Nanobody substitutions against a Bacteroidia ribonuclease P protein

The nanobody covered a mostly helical surface on the protein component of ribonuclease P from Bacteroidia, where hydrophobic side chains lay among charged and polar ones, with adjoining loops and a little strand completing the site. All structures were computed and all outcomes judged from their interfaces, with nothing measured.

Target sequence: MNRTFPKSEHLYGIKTIERLYNQGSVFVSYPFRVVYFMVEDKTESVPVRAMVSVSKRKFKNAVDRNRIKRLMRETYRLNKSRLIEFIRENDLNVHLAFQYISDEIISFAEMNSKMEKALDKLIKIISVKVKNIDEIG

Starting nanobody: QVQLVESGGGLVQAGGSLRLSCAASGSGVSRLLMGWYRQAPGKQRDFLAVISSGGWILYADSVKGRFTISRDNAKNTAYLQMNSLKVEDTAVYYCAAISLARPRLAYWGQGTQVTVSS

Co-folded model of the target and the binder:
């Protein structure tokens, strides 16, 4: 089980991030607003690239923002395996962003549970196409 | 070109079991999801179950606990074990090979009849 979050799995680059926010799909799984984009480019080397963000407007203290980002990355690292396997098994590539939308810093335990729920919801959203015959073909 | 051949259908008494098979052939088939659907007369085709090459599985609530999907990747064959069959399970059962990356790319078998008598 891969529990690392290496640089190759990080989402960065101005054009890539702009495409994600301009063309991506969005859902809420409190405390996250999740933005995702199904990449059609066959040159992607990993199934999923992800980033986290915390609003400067909501959290003016950089120490607090960095703490939230660390919790988000750590909990993503610990829960990503099911998503990674699902995406790889289905020959997909996905760009993700997690936007923290709570006004409070939540505990590691709560963040971990919420991250697992958010990733499971993403799997469900992508998979619903098999249940809907009109969208299969 | 992907081709799918279903087998294992037939007549069974209520409470009985059947195992359906779907053999897939063609370019790229090993990377596709394989799934089972059914269509009763006068009704829309209903989703039952799907399995990926890596073992990811999803069931419809209506069959969860009674039906089990499995896959032999070496043979590119999917199976549907149907237990505790009811008269309302009577339908034509279809195998499908599906890409989530390209939902317009779905391949269908010709179907196999399952008839459950009381």
């Amino acid at each position: 089980m891969n529990r690392t979050f290496p640089k190759s799995e990080h989402l960065y680059g101005i054009k890539t991030i702009e495409r994600l926010y301009n063309q991506g799909s969005v859902f809420v799984s409190y405390p996250f607003r999740v933005v995702y984009f199904m990449v059609e480019d066959k040159t992607e080397s990993v199934p999923v690239r992800a980033m986290v963000s915390v609003s400067k407007r909501k959290f003016k203290n950089a120490v607090d923002r960095n703490r939230i980002k660390r919790l988000m990355r750590e909990t993503y690292r610990l829960n990503k395996s099911r998503l990674i396997e699902f995406i790889r098994e289905n020959d997909l590539n996905v760009h993700l962003a997690f936007q923290y939308i709570s006004d409070e810093i939540i505990s590691f335990a709560e963040m971990n549970s919420k991250m697992e729920k958010a990733l499971d919801k993403l799997i469900k959203i992508i998979s619903v196409k098999v249940k809907n015959i009109d969208e299969i073909g | 070109q992907v081709q799918l051949v279903e087998s294992g259908g037939g007549l069974v008494q209520a409470g009985g079991s059947l195992r359906l098979s779907c053999a897939a052939s063609g370019s790229g088939v090993s990377r596709l999801l394989m799934g089972w659907y059914r269509q009763a007369p006068g009704k829309q085709r209903d989703f039952l179950a799907v399995i990926s090459s890596g073992g990811w599985i999803l069931y419809a609530d209506s069959v969860k606990g009674r039906f089990t999907i499995s896959r032999d990747n070496a043979k590119n064959t999917a199976y549907l074990q149907m237990n505790s069959l009811k008269v309302e399970d009577t339908a034509v059962y279809y195998c499908a090979a599906i890409s989530l990356a390209r939902p317009r790319l779905a391949y269908w078998g010709q179907g196999t009849q399952v008839t459950v008598s009381s």

Numbering is sequential along each chain and follows no antibody scheme. At the start, the binder's framework residues Tyr37, Arg45 and Phe47 met the target around Val130, Lys131 and Ile133. Arg31 in CDR1 formed a salt bridge with target Asp91, Trp56 in CDR2 lay against target Phe86 and Ser127, and CDR3 reached target Leu92 and Ile136. Each design was made from, and compared with, the best one so far, called the template.

R104S, in CDR3, was predicted to be beneficial and entered the template. Arg104 had shared a main-chain hydrogen bond with target Ile136, whereas serine only grazed target Glu135. The gain may have come from the loop resettling, since binder Leu100 now met target Ile126 and binder Ala106 met target Ile133.

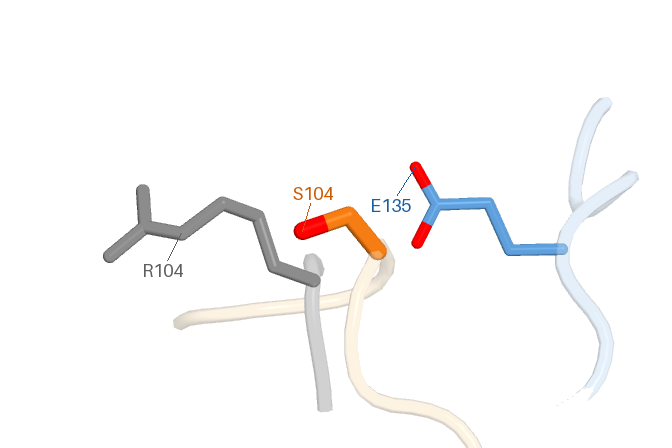
R104S near target Glu135, with the old binder laid onto the new pose, the old side chain gray, the new one orange and target residues blue. Throughout, dashed lines are the polar contacts of just the one model drawn; the description keeps to bonds found in a majority of the models.

P103A+A106R, in CDR3, sharply reduced predicted binding. Pro103 had rested on target Lys129 and Ile133, and binder Ala106 also on Ile133, but the variant could not be placed reliably. A long, charged arginine may suit that hydrophobic spot poorly, though its effect was not isolated.

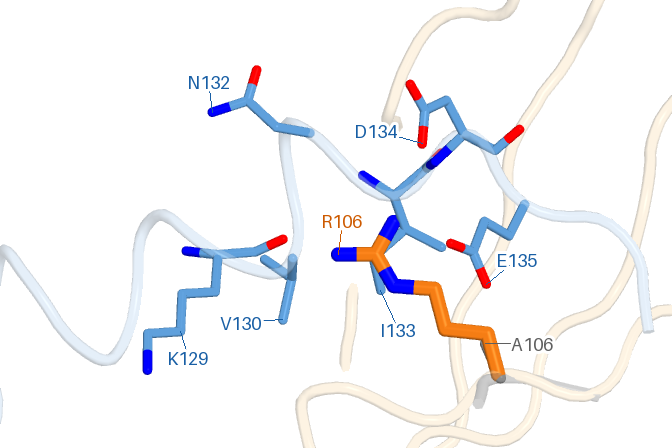
A106R overlaid on the template's pose, with target Lys129, Val130 and Ile133.

With L33M in CDR1, predicted affinity was lower. Leucine had only brushed target Asn90 and Val130. Methionine made fuller contact with Asn90, but binder Arg102 lost its packing against target Glu40, so the local gain may have been outweighed elsewhere.

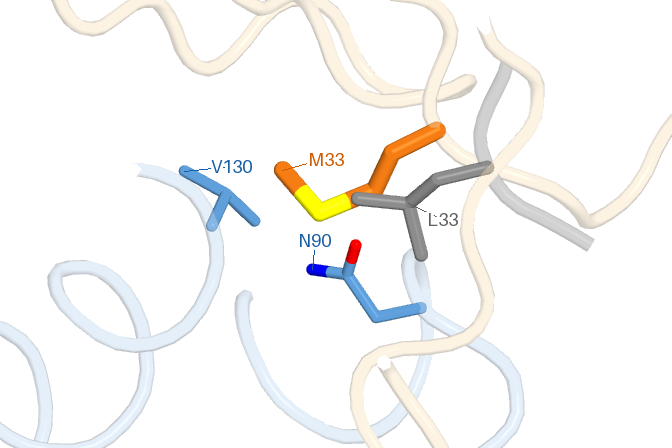
L33M beside target Asn90 and Val130.

P103I+S104R, in CDR3, was predicted to bind far worse. The template's proline had lain against target Lys129 and Ile133, with its serine near target Glu135, and no dependable pose emerged after the change. Restoring arginine probably undid an earlier gain, and isoleucine may also have altered the loop's shape.

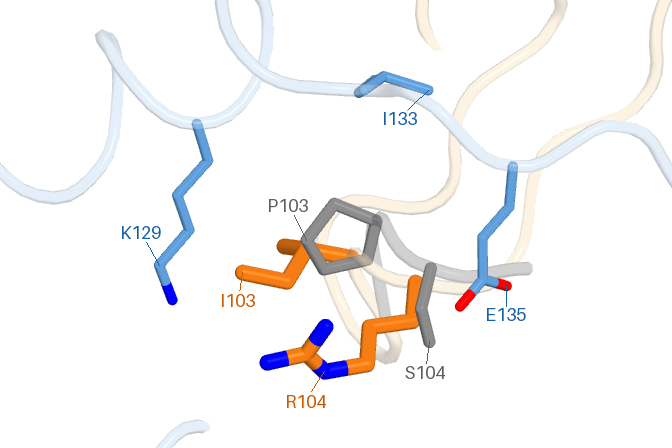
P103I+S104R overlaid on the template's pose, with target Lys129, Ile133 and Glu135.

Predicted affinity was much lower for I98W+S104G, also in CDR3. Ile98 had contacted target Ile133, while Ser104 had hardly engaged the target. The variant's placement was uncertain, perhaps because tryptophan was too large or glycine left the loop too flexible.

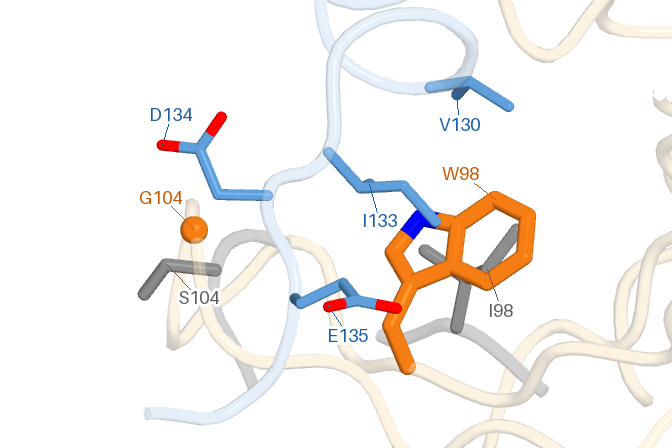
I98W+S104G with target Val130, Ile133, Asp134 and Glu135.

S53Y, in CDR2, was predicted to be strongly deleterious. Serine had made only glancing contact with target Glu89, and the tyrosine design had no reliable pose. Losing so slight a contact hardly explained the result, but the turn may lack room for an aromatic ring.

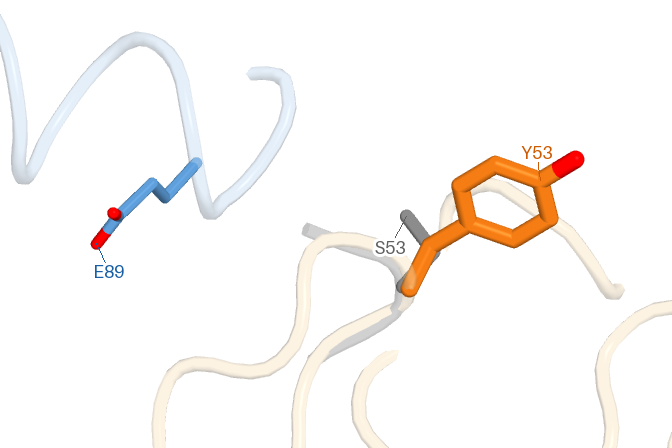
S53Y overlaid on the template's pose, near target Glu89.

W56Y, in CDR2, left predicted binding about unchanged, and the template kept tryptophan. Tyrosine preserved the packing against target Phe86 and Ser127 while exchanging target Glu89 for Ile123. Other contacts were traded too: binder Leu58 gained target Lys124, for example, and binder Leu100 lost target Ile126. Either aromatic ring seemed able to cover this patch.

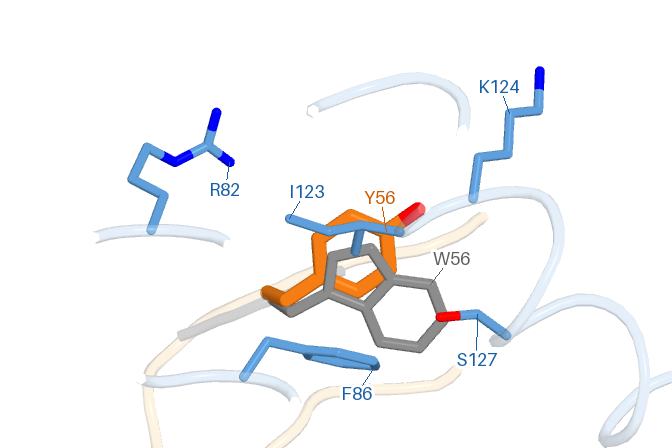
W56Y with target Phe86, Ile123, Lys124 and Ser127, the old binder laid onto the new pose.

The CDR2 pair S52R+L58F greatly reduced predicted binding. Ser52 had hydrogen-bonded to the backbone of target Glu89 and sat against Asn90, while Leu58 had skimmed target Ser127, Val130 and Lys131. No convincing complex was obtained. Arginine probably could not reproduce serine's close fit, although phenylalanine may have contributed.

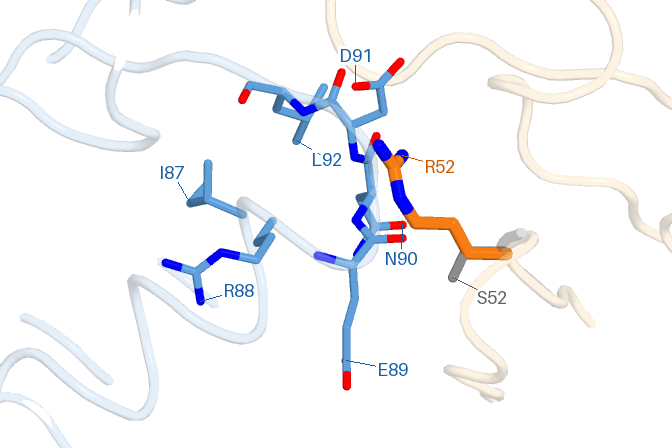
S52R overlaid on the template's pose, with target Glu89, Asn90 and Asp91.

R31D+L100T, spanning CDR1 and CDR3, was predicted to bind much worse. Arg31 had paired with target Asp91, despite the nearby positive charge of target Lys42, and binder Leu100 had nestled against target Asn90, Leu92 and Ile126. The new pose was unresolved. Either an acid facing Asp91 or a smaller, more polar replacement for leucine could have been responsible.

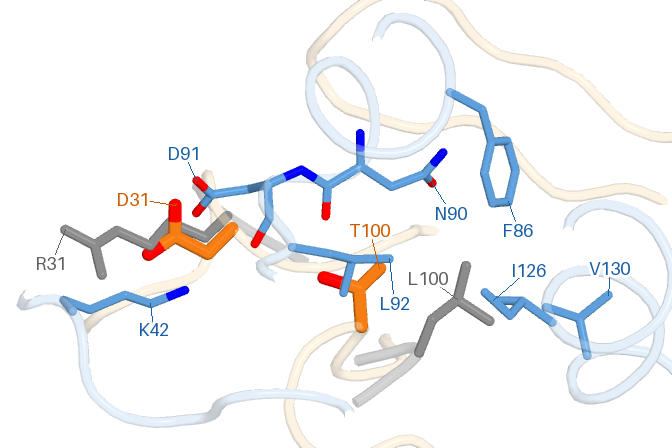
R31D+L100T overlaid on the template's pose, with target Lys42, Asp91, Leu92 and Ile126.

For S53E+G54M, in CDR2, predicted affinity was far lower. Gly54 had formed a main-chain hydrogen bond with target Glu89, which binder Ser53 lightly touched, and the variant lacked a trustworthy pose. The added glutamate may have repelled Glu89, or the turn may have needed glycine's backbone freedom.

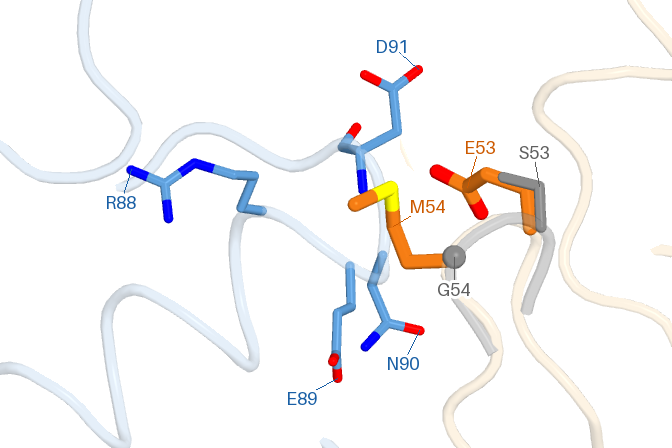
S53E+G54M overlaid on the template's pose, with target Arg88, Glu89, Asn90 and Asp91.

P103L+A106V, in CDR3, improved predicted binding, and both substitutions were carried forward. Leu103 kept proline's contact with target Lys129 and reached Ile136 in place of Ile133, while Val106 stayed on target Ile133. Binder Leu33 and Leu58 gained packing on target Val130 and Lys131, respectively, though binder Trp56 lost target Ser127 and binder Leu100 lost target Ile126. Somewhat larger aliphatic groups plausibly suited the isoleucines near the target's C-terminus, but neither could be credited alone.

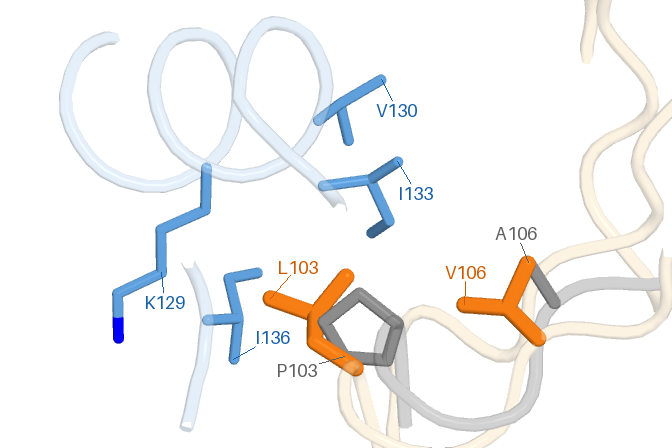
P103L+A106V with target Lys129, Val130, Ile133 and Ile136.

S52V+Y59F, in CDR2, was predicted to be highly deleterious. Each substitution removed a hydroxyl, and the binder could no longer be positioned with confidence. Tyr59 had scarcely touched target Lys131, so the likelier cause was losing the hydrogen bond from binder Ser52 to the backbone of target Glu89.

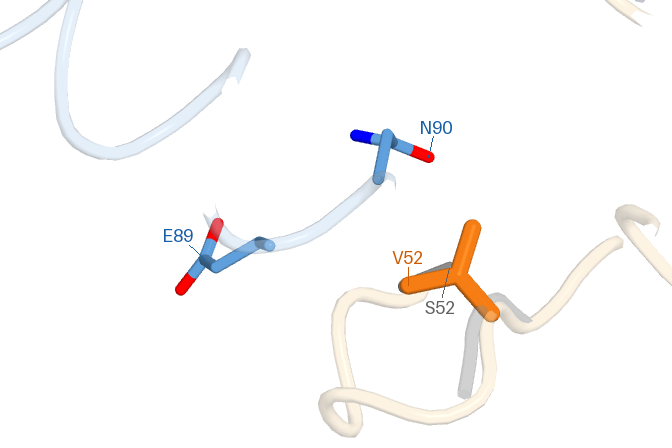
S52V overlaid on the template's pose, with target Glu89 and Asn90.

With L58S in CDR2, predicted binding fell steeply. Leucine had lain across target Ser127 and Lys131, and the serine design gave no credible pose. This single change suggested that nonpolar bulk mattered here, perhaps to cover the hydrocarbon part of the lysine side chain.

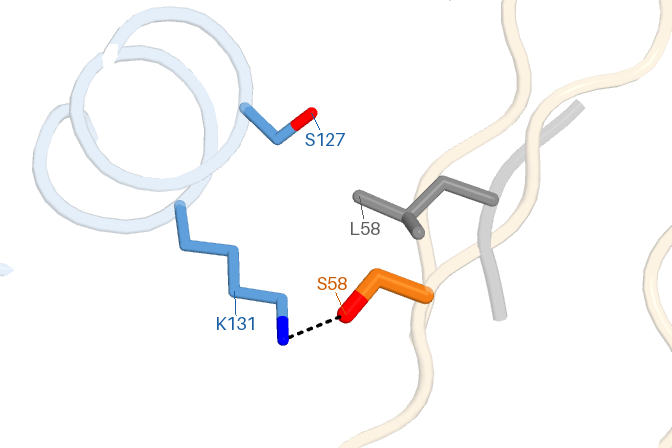
L58S beside target Ser127 and Lys131.

S52R+L100T, in CDR2 and CDR3, had much lower predicted affinity. In the template, Ser52 had bonded to the backbone of target Glu89, and binder Leu100 had rested on target Asn90 and Leu92. The variant's position could not be established. Both substitutions had appeared in earlier unfavorable pairs, so both were suspect, but neither had been tested alone.

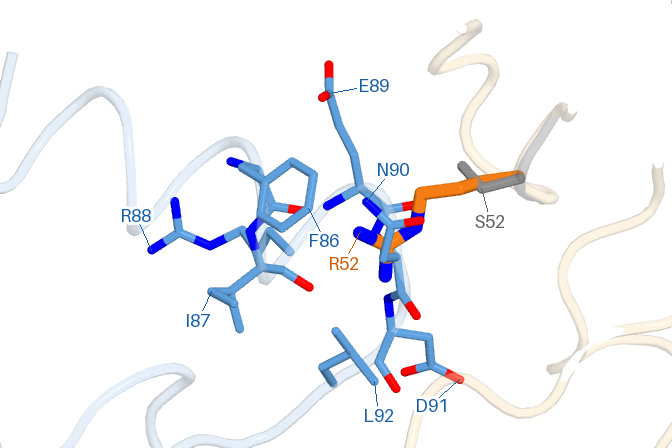
S52R overlaid on the template's pose, with target Phe86, Glu89, Asn90 and Leu92.

G55K+I98F, in CDR2 and CDR3, was predicted to bind better and became the template. Gly55 and Ile98 had by then been only marginally in contact with the target. Lys55 now leaned on target Glu89, and Phe98 covered target Val130 and Ile133. Binder Leu100 also gained target Phe86 and Ile126, while binder Leu33, Trp56 and Arg102 lost some packing. A positive charge beside glutamate and a ring over hydrophobic residues could both have helped.

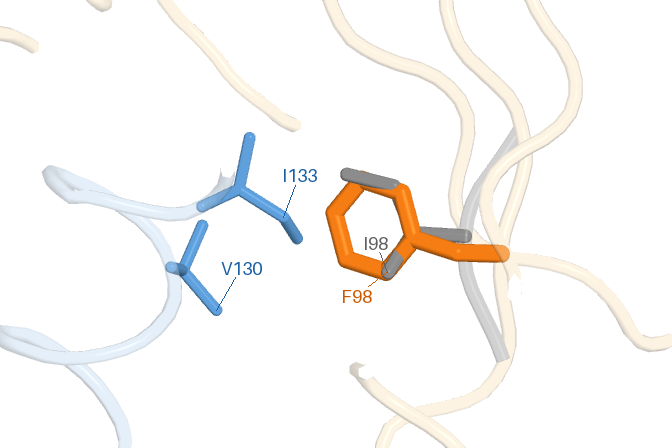
I98F beside target Val130 and Ile133.

The CDR3 pair S99D+L100I was predicted to be severely deleterious. Aspartate, like serine before it, only grazed target Leu92. Ile100 kept target Leu92 and Ile126 and added Val130, but gave up Phe86 and Asn90, and binder Gly54 lost its main-chain bond to target Glu89. Isoleucine's different branching may have fitted less well, or the new charge may have been costly beside a hydrophobic residue.

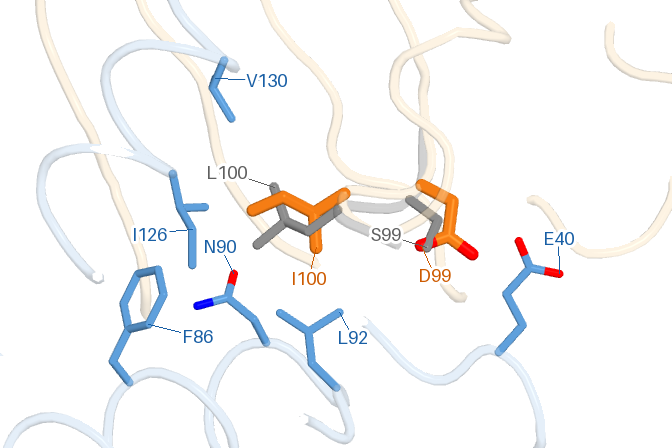
S99D+L100I with target Phe86, Asn90, Leu92, Ile126 and Val130.

L100F+L103G, in CDR3, was predicted to be roughly neutral and was not kept. Phe100 retained target Asn90, Leu92 and Ile126 and exchanged Phe86 for Val130, while Gly103 lost leucine's contacts with target Lys129 and Ile136. Binder Leu58 also lost its packing, but gains such as a backbone hydrogen bond from binder Lys55 to target Glu89 may have compensated.

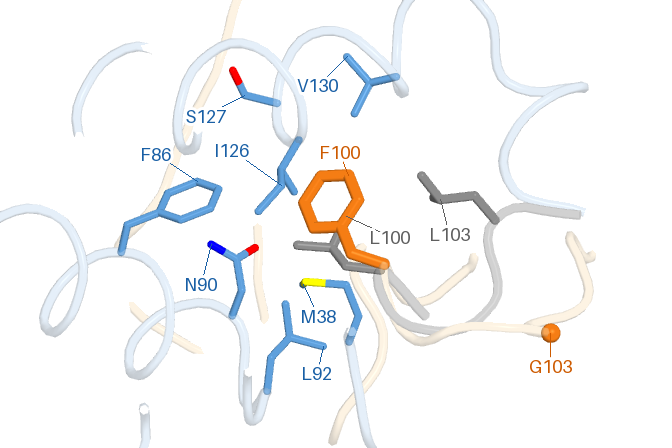
L100F+L103G with target Phe86, Asn90, Leu92, Ile126 and Val130.

With L33E+F98W, in CDR1 and CDR3, predicted binding was greatly reduced. The binder took a different pose, in which Glu33 formed a salt bridge with target Lys124, whereas leucine had brushed target Asn90. Trp98 lay on target Lys131 instead of Val130 and Ile133. The added charge or the larger ring may have been incompatible with the earlier fit.

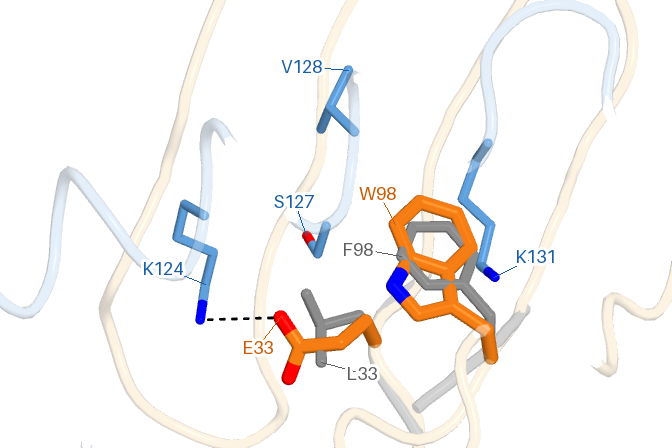
L33E+F98W with target Lys124, Ser127, Val128 and Lys131, the old binder laid onto the new pose.

The best design overall carried G55K+I98F+P103L+S104 from R104S, together with A106V. It was predicted to bind far better than the starting nanobody, and its interface was modelled with confidence.

Final nanobody: QVQLVESGGGLVQAGGSLRLSCAASGSGVSRLLMGWYRQAPGKQRDFLAVISSGKWILYADSVKGRFTISRDNAKNTAYLQMNSLKVEDTAVYYCAAFSLARLSLVYWGQGTQVTVSS

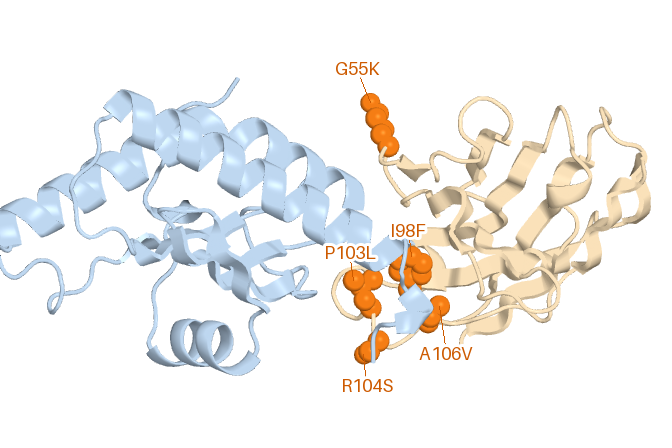
The whole final complex, with the target pale blue, the binder pale orange and the side chains that differ from the start as orange spheres.

The predictions favored hydrophobic cover over target Val130, Ile133 and Ile136, supplied by binder Phe98, Leu103 and Val106 alongside framework Tyr37, Phe47 and Trp108. They also favored leucine, or perhaps phenylalanine, at binder position 100 against target Leu92 and Ile126, an aromatic ring at binder position 56 against target Phe86, and leucine at binder position 58 across target Ser127 and Lys131. Around target Glu89, the preferred arrangement kept binder Ser52, Ser53 and Gly54 small, with Ser52 and Gly54 hydrogen-bonded to the target backbone and binder Lys55 alongside. Serine was preferred to arginine at binder position 104. Binder Arg45 and Arg102 formed salt bridges with target Asp134 and Glu40, respectively, though neither was varied.

Single substitutions in the binder argued against methionine at 33, tyrosine at 53 and serine at 58. Paired ones argued, less certainly, against replacing Ser52 or Gly54, against tryptophan at 98, threonine or isoleucine at 100 and arginine at 106, and against acidic side chains at 31, 33, 53 or 99.